# Tuning a nanobody against a bacterial SCP2 domain

The target is an SCP2 sterol-binding domain-containing protein from an Alphaproteobacteria bacterium.

Target sequence: MYSVGMSLEDLQQKIMTKLSLAPPLGAKIKFDCGEDGLILLDGTGPAPVFSTGAAAEAEADTTMHCTAETLRGIAAGTTDPTLAYMTGSLRIEGSLGYALKLAGILGD

The site spans two helical stretches, one carrying Thr82, Leu83, Tyr85, Met86 and Thr87, the other Leu96, Gly97, Tyr98, Leu100 and Lys101. Loops contribute Gly77 through Asp80, and Ser95. The binder is a 125-residue nanobody, numbered sequentially rather than by an antibody scheme.

Starting nanobody: QVQLVESGGGSVQAGGSLRLSCAASGRTGGILGMAWFRQAPGKERENVAVIPYSSGRTYYAESVKGRFTISRDNAKNTVYLQMNSLKPEDTAVYYCAALVKDPSGDSYPNAEIYWGQGTQVTVSS

Modelled complex:
């Protein structure tokens, strides 16, 4: 039985709010949630920008592969990102450091 | 820059108990979490238990939940795996792993998993 979490749109808003309160991320992070979708977060500018669809296929410094449920849990602070990474629920291509920076911002 | 040494493995009859230890040394201040994995003959290495250092919210593989307990002793930089009600299916080489933040990256820290050499656990029926 899956627990009900925030929608992907709510997830994007949560991430946007958290990033707006922190120093610029300085990187592009791709969230590859498989059949649940692909989202590109461009955190290189003064404000974060989300892209979906074909625009989300652009290159990123880091790609986080996980289910939408795992990503929602990380953003809500109910899933420990270290736990997710070490169990294989979160796989990371590219910079692990930017993924950890994002996770830190979200967990506050 | 982190070394992990497992101990406590051995042979035991089904239903028995063993306690594995994993001592971390070197630059241990960057450890974000530690885990136990195991690899049975002819099978892929699998996660058994994880203890993140930030939250203490542990994880267990379904096959060991309720029988195994991961814990840590912060003062000794050591994690343990208490293994109770052992079954022949638990026979494997058990590996300790640590996720360590490496501060030596360009403008941002990198992280890496370090592995121990492994300790054999054999459970006879």
């Amino acid at each position: 039985m899956y627990s009900v979490g925030m929608s992907l749109e709510d997830l994007q808003q949560k991430i946007m709010t958290k990033l707006s309160l922190a120093p610029p991320l300085g990187a592009k992070i791709k969230f590859d949630c498989g059949e649940d979708g692909l989202i590109l977060l461009d955190g290189t500018g003064p404000a974060p920008v989300f892209s979906t669809g074909a625009a989300a296929e652009a290159e990123a410094d880091t790609t986080m592969h996980c289910t939408a449920e795992t990503l929602r849990g990380i953003a809500a602070g109910t899933t420990d990102p270290t736990l997710a990474y070490m169990t294989g629920s979160l796989r990371i291509e590219g910079s692990l450091g930017y993924a950890l920076k994002l996770a830190g911002i979200l967990g506050d | 820059q982190v070394q992990l040494v497992e101990s406590g493995g051995g042979s035991v009859q089904a239903g028995g108990s063993l306690r594995l230890s994993c001592a971390a040394s070197g630059r241990t201040g960057g450890i974000l979490g530690m885990a136990w994995f195991r690899q049975a003959p002819g099978k892929e290495r699998e996660n058994v238990a994880v203890i993140p250092y930030s939250s203490g919210r542990t994880y267990y593989a379904e096959s060991v939940k309720g029988r195994f307990t991961i814990s840590r002793d912060n003062a000794k930089n050591t994690v343990y795996l208490q293994m109770n009600s052992l079954k022949p299916e638990d026979t494997a080489v058990y590996y300790c792993a640590a996720l360590v933040k490496d501060p030596s990256g360009d403008s941002y820290p990198n992280a890496e998993i370090y592995w121990g050499q492994g300790t054999q656990v054999t459970v006879s029926s």

Every structure and change in binding here is a computational prediction, unconfirmed by measurement. Each design makes a swap or two in the incumbent, the best binder so far, and is compared with it.

## CDR2 and CDR3

Does leucine in place of the binder's Tyr59 make it stick better to the target?

Result: No, predicted binding is worse. In CDR2, Tyr59 rests against the target's Leu83 and Thr87. Leucine might seem a reasonable partner for them, but the model cannot place this variant with confidence, so there are no new contacts to explain the loss. Tyrosine stays.

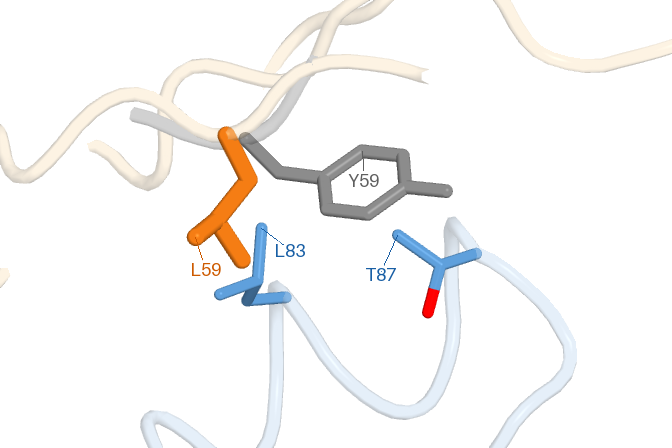
Leucine (orange) in place of Tyr59 (gray), laid onto the earlier pose beside the target's Leu83 and Thr87 (blue). Dashes in these pictures mark polar contacts in a single prediction; the discussion ignores those that don't recur across predictions.

How should we classify isoleucine in place of the binder's Thr58, together with glycine in place of Ser107?

Result: Affinity-enhancing, by prediction. Position 58 in CDR2 has no lasting target contact before or after, and position 107 in CDR3 merely stops grazing the target's Tyr98. Elsewhere in the binder, framework residue Asn47 gains a hydrogen bond to the backbone of the target's Met86, while Arg57 loses its bond to the backbone of the target's Thr78. The effect may be indirect, and neither swap can take sole credit. Both enter the incumbent.

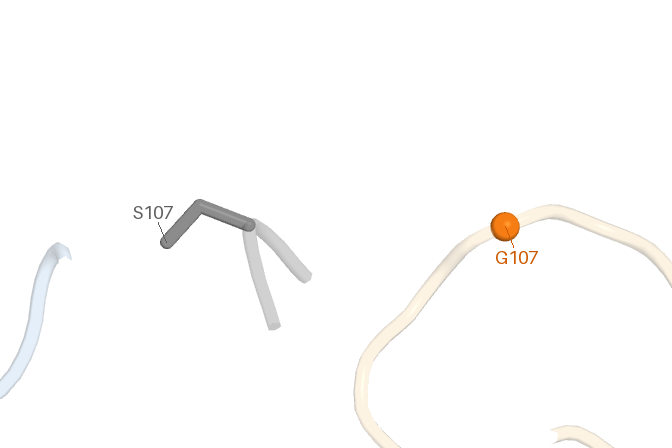
Glycine in place of Ser107, with the old binder laid onto the new pose and no target residue near enough to draw.

Does leucine in place of the binder's Tyr59, paired with glutamate in place of Pro109, compromise recognition?

Result: Yes, predicted recognition suffers badly. In the incumbent, Tyr59 meets the target's Leu83 and Thr87, and Pro109 in CDR3 lies against its Gly97 and Tyr98. The variant has no reliable pose. Leucine already hurt the starting design, so glutamate's share of the damage is unclear. Both are dropped.

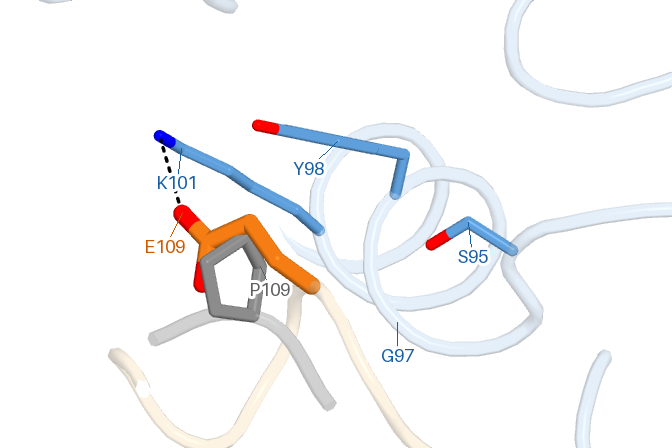
Glutamate in place of Pro109, with the target's Ser95, Gly97, Tyr98 and Lys101.

How does alanine in place of the binder's Pro52 compare with the incumbent?

Result: It comes out ahead in predicted affinity. This CDR2 proline touches the target's Asp80, Thr82 and Leu83, while alanine keeps only Thr82 and Leu83. The binder's Arg57 recovers its hydrogen bond to the target's Thr78 backbone, though its Ser54 loses one to Asp80. A smaller, less constrained residue may let the loop settle more comfortably. Ala52 is carried forward.

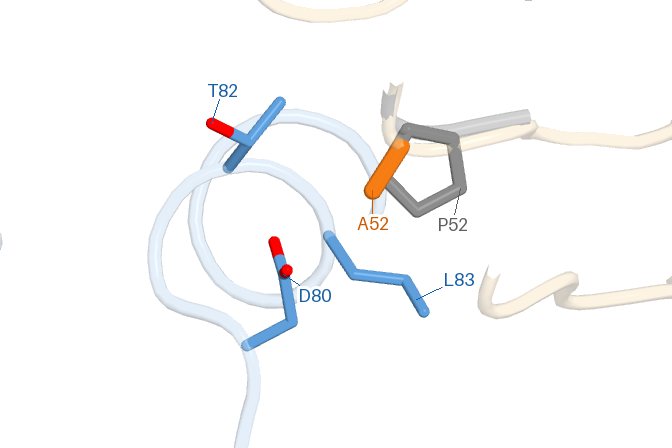
Alanine in place of Pro52, with the target's Asp80, Thr82 and Leu83.

## Around the target's Thr82 to Thr87

Does binding survive tryptophan in place of the binder's Val50 intact?

Result: No, it is predicted to weaken sharply. Val50 in CDR2 nestles against the target's Met86 and Thr87, and no trustworthy pose emerges with tryptophan. A spot that suits compact valine probably has no room for a double ring. Valine stays.

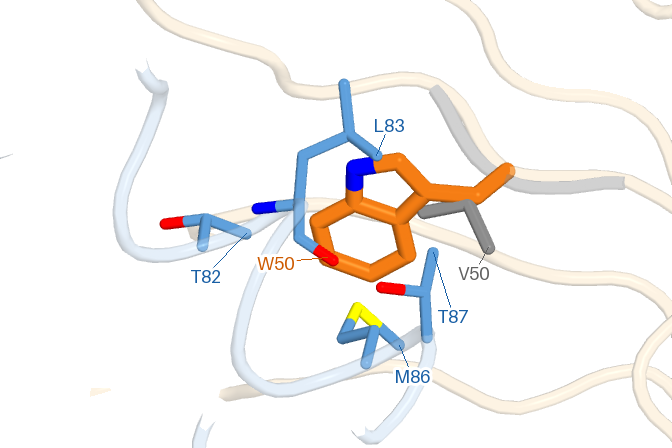
Tryptophan in place of Val50, laid onto the earlier pose with the target's Thr82, Leu83, Met86 and Thr87.

Would tyrosine in place of the binder's Leu32 tighten its hold?

Result: No, predicted binding stays roughly where it was. Leu32 in CDR1 only brushes the target's Thr82 and Leu100. Tyrosine makes firmer contact with Leu100, but the binder's Ile113 comes away from the target's Tyr85, so gain and loss may cancel. The incumbent stands.

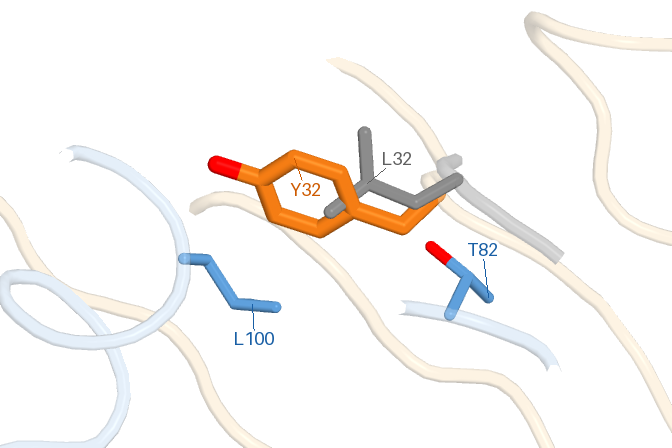
Tyrosine in place of Leu32, with the target's Thr82 and Leu100.

Is serine in place of the binder's Tyr59 affinity-enhancing, affinity-reducing or neutral?

Result: Neutral, as modelled. Serine still touches the target's Leu83 but no longer its Thr87. The binder's Ala35 now meets the target's Met86, and its Asn47 loses the hydrogen bond there. The aromatic ring appears dispensable, so its removal alone cannot explain leucine's poor showing. Tyr59 remains.

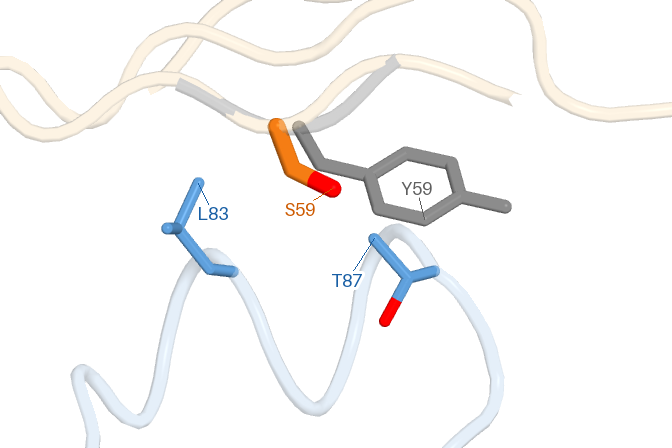
Serine in place of Tyr59, with the target's Leu83 and Thr87.

## CDR3 and the target's helices

Is recognition compromised by aspartate in place of the binder's Pro109?

Result: Yes, the prediction is weaker binding. Proline here sits against the target's Tyr98 and Lys101, whereas aspartate only skims Gly97 and Tyr98. The binder's Tyr108 picks up contact with the target's Lys101, but aspartate forms no salt bridge to it. Proline's nonpolar, rigid ring probably suits this surface better than an acid does, and it is retained.

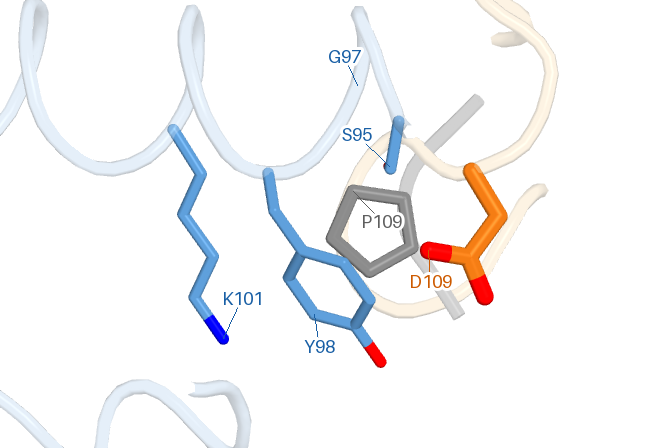
Aspartate in place of Pro109, with the target's Ser95, Gly97, Tyr98 and Lys101.

How does proline in place of the binder's Leu99 measure up?

Result: It falls short of the incumbent in computed affinity. From CDR3, leucine reaches the target's Thr82, Tyr85, Met86 and Leu100, while proline keeps only Tyr85 and Met86. The binder's Phe37 and Ile113 gain contact with the target's Met86, and its Tyr108 with Gly97, without making up the difference. Leucine's reach across this largely hydrophobic patch seems to matter, and it stays.

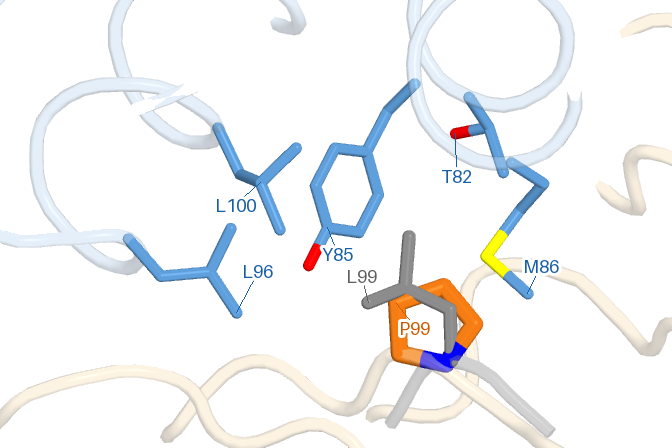
Proline in place of Leu99, with the target's Thr82, Tyr85, Met86, Leu96 and Leu100.

Does binding hold up with tyrosine in place of the binder's Lys101?

Result: Yes, and it is predicted to improve greatly. This CDR3 lysine has no persistent contact with the target. Tyrosine lies against the target's Gly97, Leu100 and its own Lys101. Glycine leaves room on a helix for a flat ring, and the neighboring side chains offer nonpolar surface. Removing a positive charge near the target's lysine may also help. Tyr101 joins the incumbent.

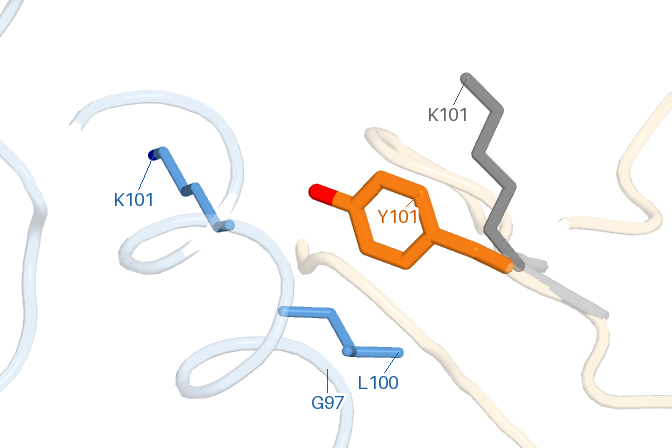
Tyrosine in place of the binder's Lys101, with the target's Gly97, Leu100 and Lys101.

## CDR2 and the target's Gly77 to Thr87

Does arginine in place of the binder's Ser55 make it stick better?

Result: No, modelled binding is about the same. Ser55 hydrogen-bonds to the target's Asp80. Arginine could in principle pair with that acid, but it bonds to the target's Gly77 backbone instead, apparently an even trade. Serine is kept.

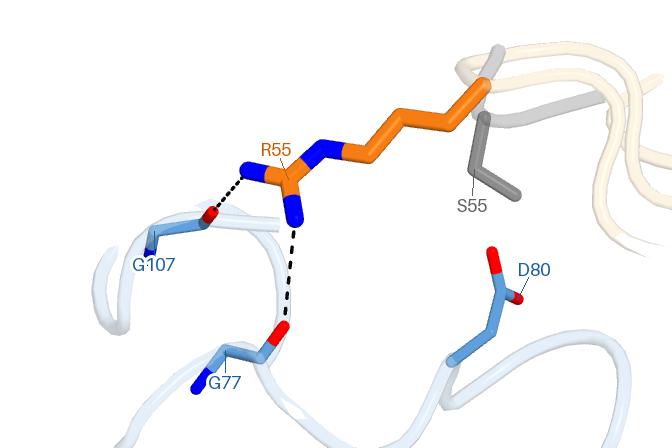
Arginine in place of Ser55, with the target's Gly77, Asp80 and Gly107.

With Tyr101 now in the binder, how should we classify tryptophan in place of its Val50?

Result: Strongly affinity-reducing, by prediction. Valine now rests on the target's Leu83 and Met86, and the tryptophan variant again cannot be placed reliably. The added CDR3 contact does not seem to offset crowding here, so the swap is discarded.

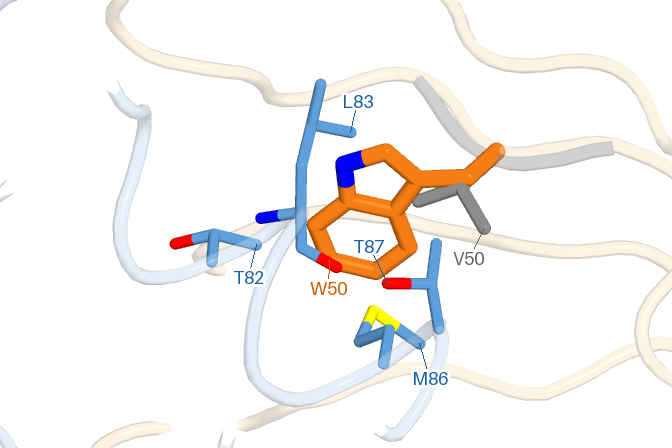
Tryptophan in place of Val50, laid onto the incumbent's pose with the target's Thr82, Leu83, Met86 and Thr87.

Does methionine in place of the binder's Val50 compromise recognition?

Result: Yes, severely, according to the model. Valine's fit against the target's Leu83 and Met86 gives way to an uncertain pose. Methionine is hydrophobic and flexible, but like tryptophan it is longer than valine, which suggests that space is the constraint. Val50 stays.

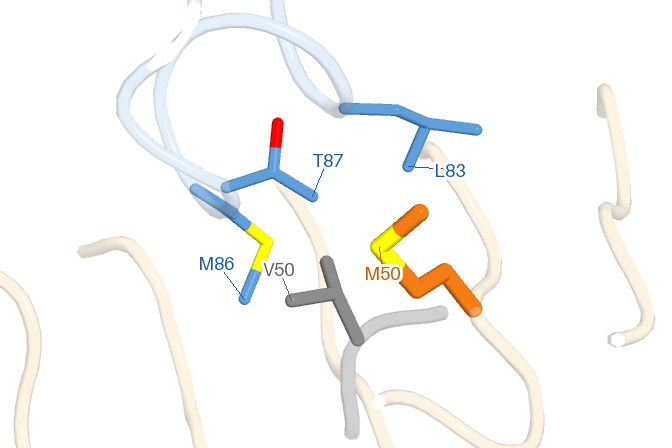
Methionine in place of Val50, with the target's Leu83, Met86 and Thr87.

## The three loops around the target's Thr82 and Leu83

How does phenylalanine in place of the binder's Leu32, combined with arginine in place of Leu99, compare with the incumbent?

Result: It falls far short in predicted affinity. Leu32 lightly touches the target's Thr82 and Leu100, while Leu99 sits on its Tyr85, Met86 and Leu100. The variant yields no dependable pose. Since tyrosine was tolerated at 32, a charge in the hydrophobic patch at 99 is the likelier cause, though this design cannot separate the swaps. Neither is kept.

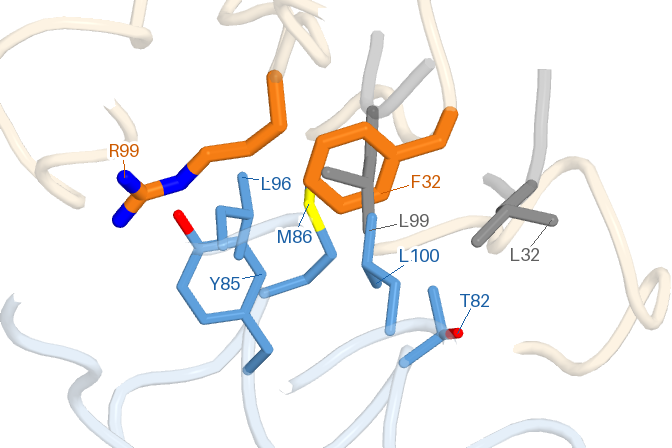
Arginine in place of Leu99 and phenylalanine in place of Leu32, with the target's Thr82, Tyr85, Met86, Leu96 and Leu100.

Does binding come through tyrosine in place of the binder's Gly33 intact?

Result: No, a large drop is predicted. This CDR1 glycine grazes the target's Thr82 and Met86. Tyrosine presses against both and Leu83, and hydrogen-bonds to Asp80. Among other gains, the binder's Arg57 forms a salt bridge with that aspartate.

However, the binder's Asn47 and Ser55 lose their hydrogen bonds to the target's Met86 and Asp80, and its Ala52 leaves Thr82. The new contacts alone would suggest an improvement, but the ring may be wedging its neighbors out of a better arrangement. Glycine stays.

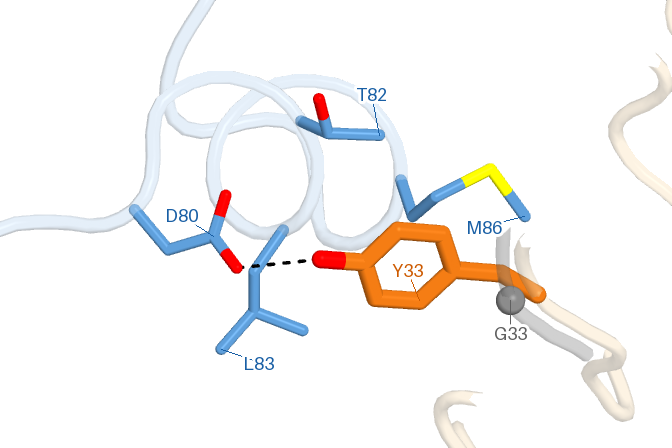
Tyrosine in place of Gly33, with the target's Asp80, Thr82, Leu83 and Met86.

Does asparagine in place of the binder's Tyr59 strengthen its grip?

Result: No, predicted binding hardly moves. Asparagine keeps the contact with the target's Thr87 and gives up Leu83. As with serine, the binder's Ala35 reaches the target's Met86 while its Asn47 loses the hydrogen bond. This position seems to accept small polar residues without benefit, and Tyr59 remains.

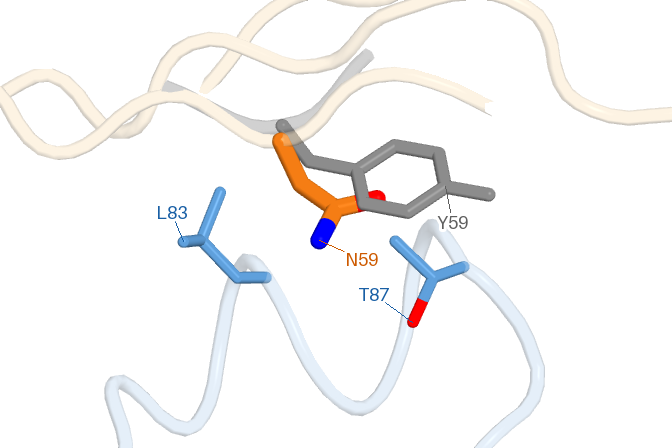
Asparagine in place of Tyr59, with the target's Leu83 and Thr87.

## What this target wants

The best design carries Ala52, Ile58, Gly107 and Tyr101. It is predicted to bind far better than the starting nanobody, with a confidently modelled interface.

Final nanobody: QVQLVESGGGSVQAGGSLRLSCAASGRTGGILGMAWFRQAPGKERENVAVIAYSSGRIYYAESVKGRFTISRDNAKNTVYLQMNSLKPEDTAVYYCAALVYDPSGDGYPNAEIYWGQGTQVTVSS

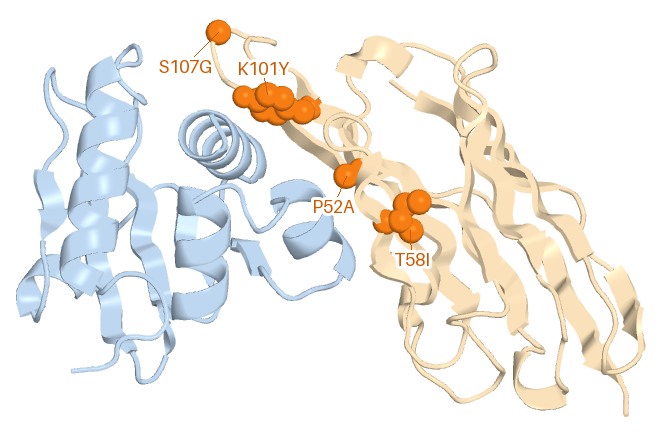
The final complex, with the target pale blue, the binder pale orange and the side chains that differ from the start as orange spheres.

The predictions favor compact binder residues against the target's Thr82, Leu83 and Met86: valine at 50, alanine at 52 and glycine at 33. In CDR3 they favor leucine at 99 across the target's Tyr85, Met86 and Leu100, with tyrosine at 101 and proline at 109 over its Gly97 and Lys101. The binder's Ala111 and Ile113 add nonpolar contact with the target's Leu96 and Tyr85.

Hydrogen bonds complete the modelled interface, from the binder's Ser55 to the target's Asp80, and from its Asn47 and Arg57 to the target backbone at Met86 and Thr78. Binder positions 32, 55 and 59 allow some variety, and Ile58 with Gly107 is supported only as a pair.

The predictions argue against extra bulk at binder positions 33 and 50, leucine at 59, proline and probably arginine at 99, and an acid at 109.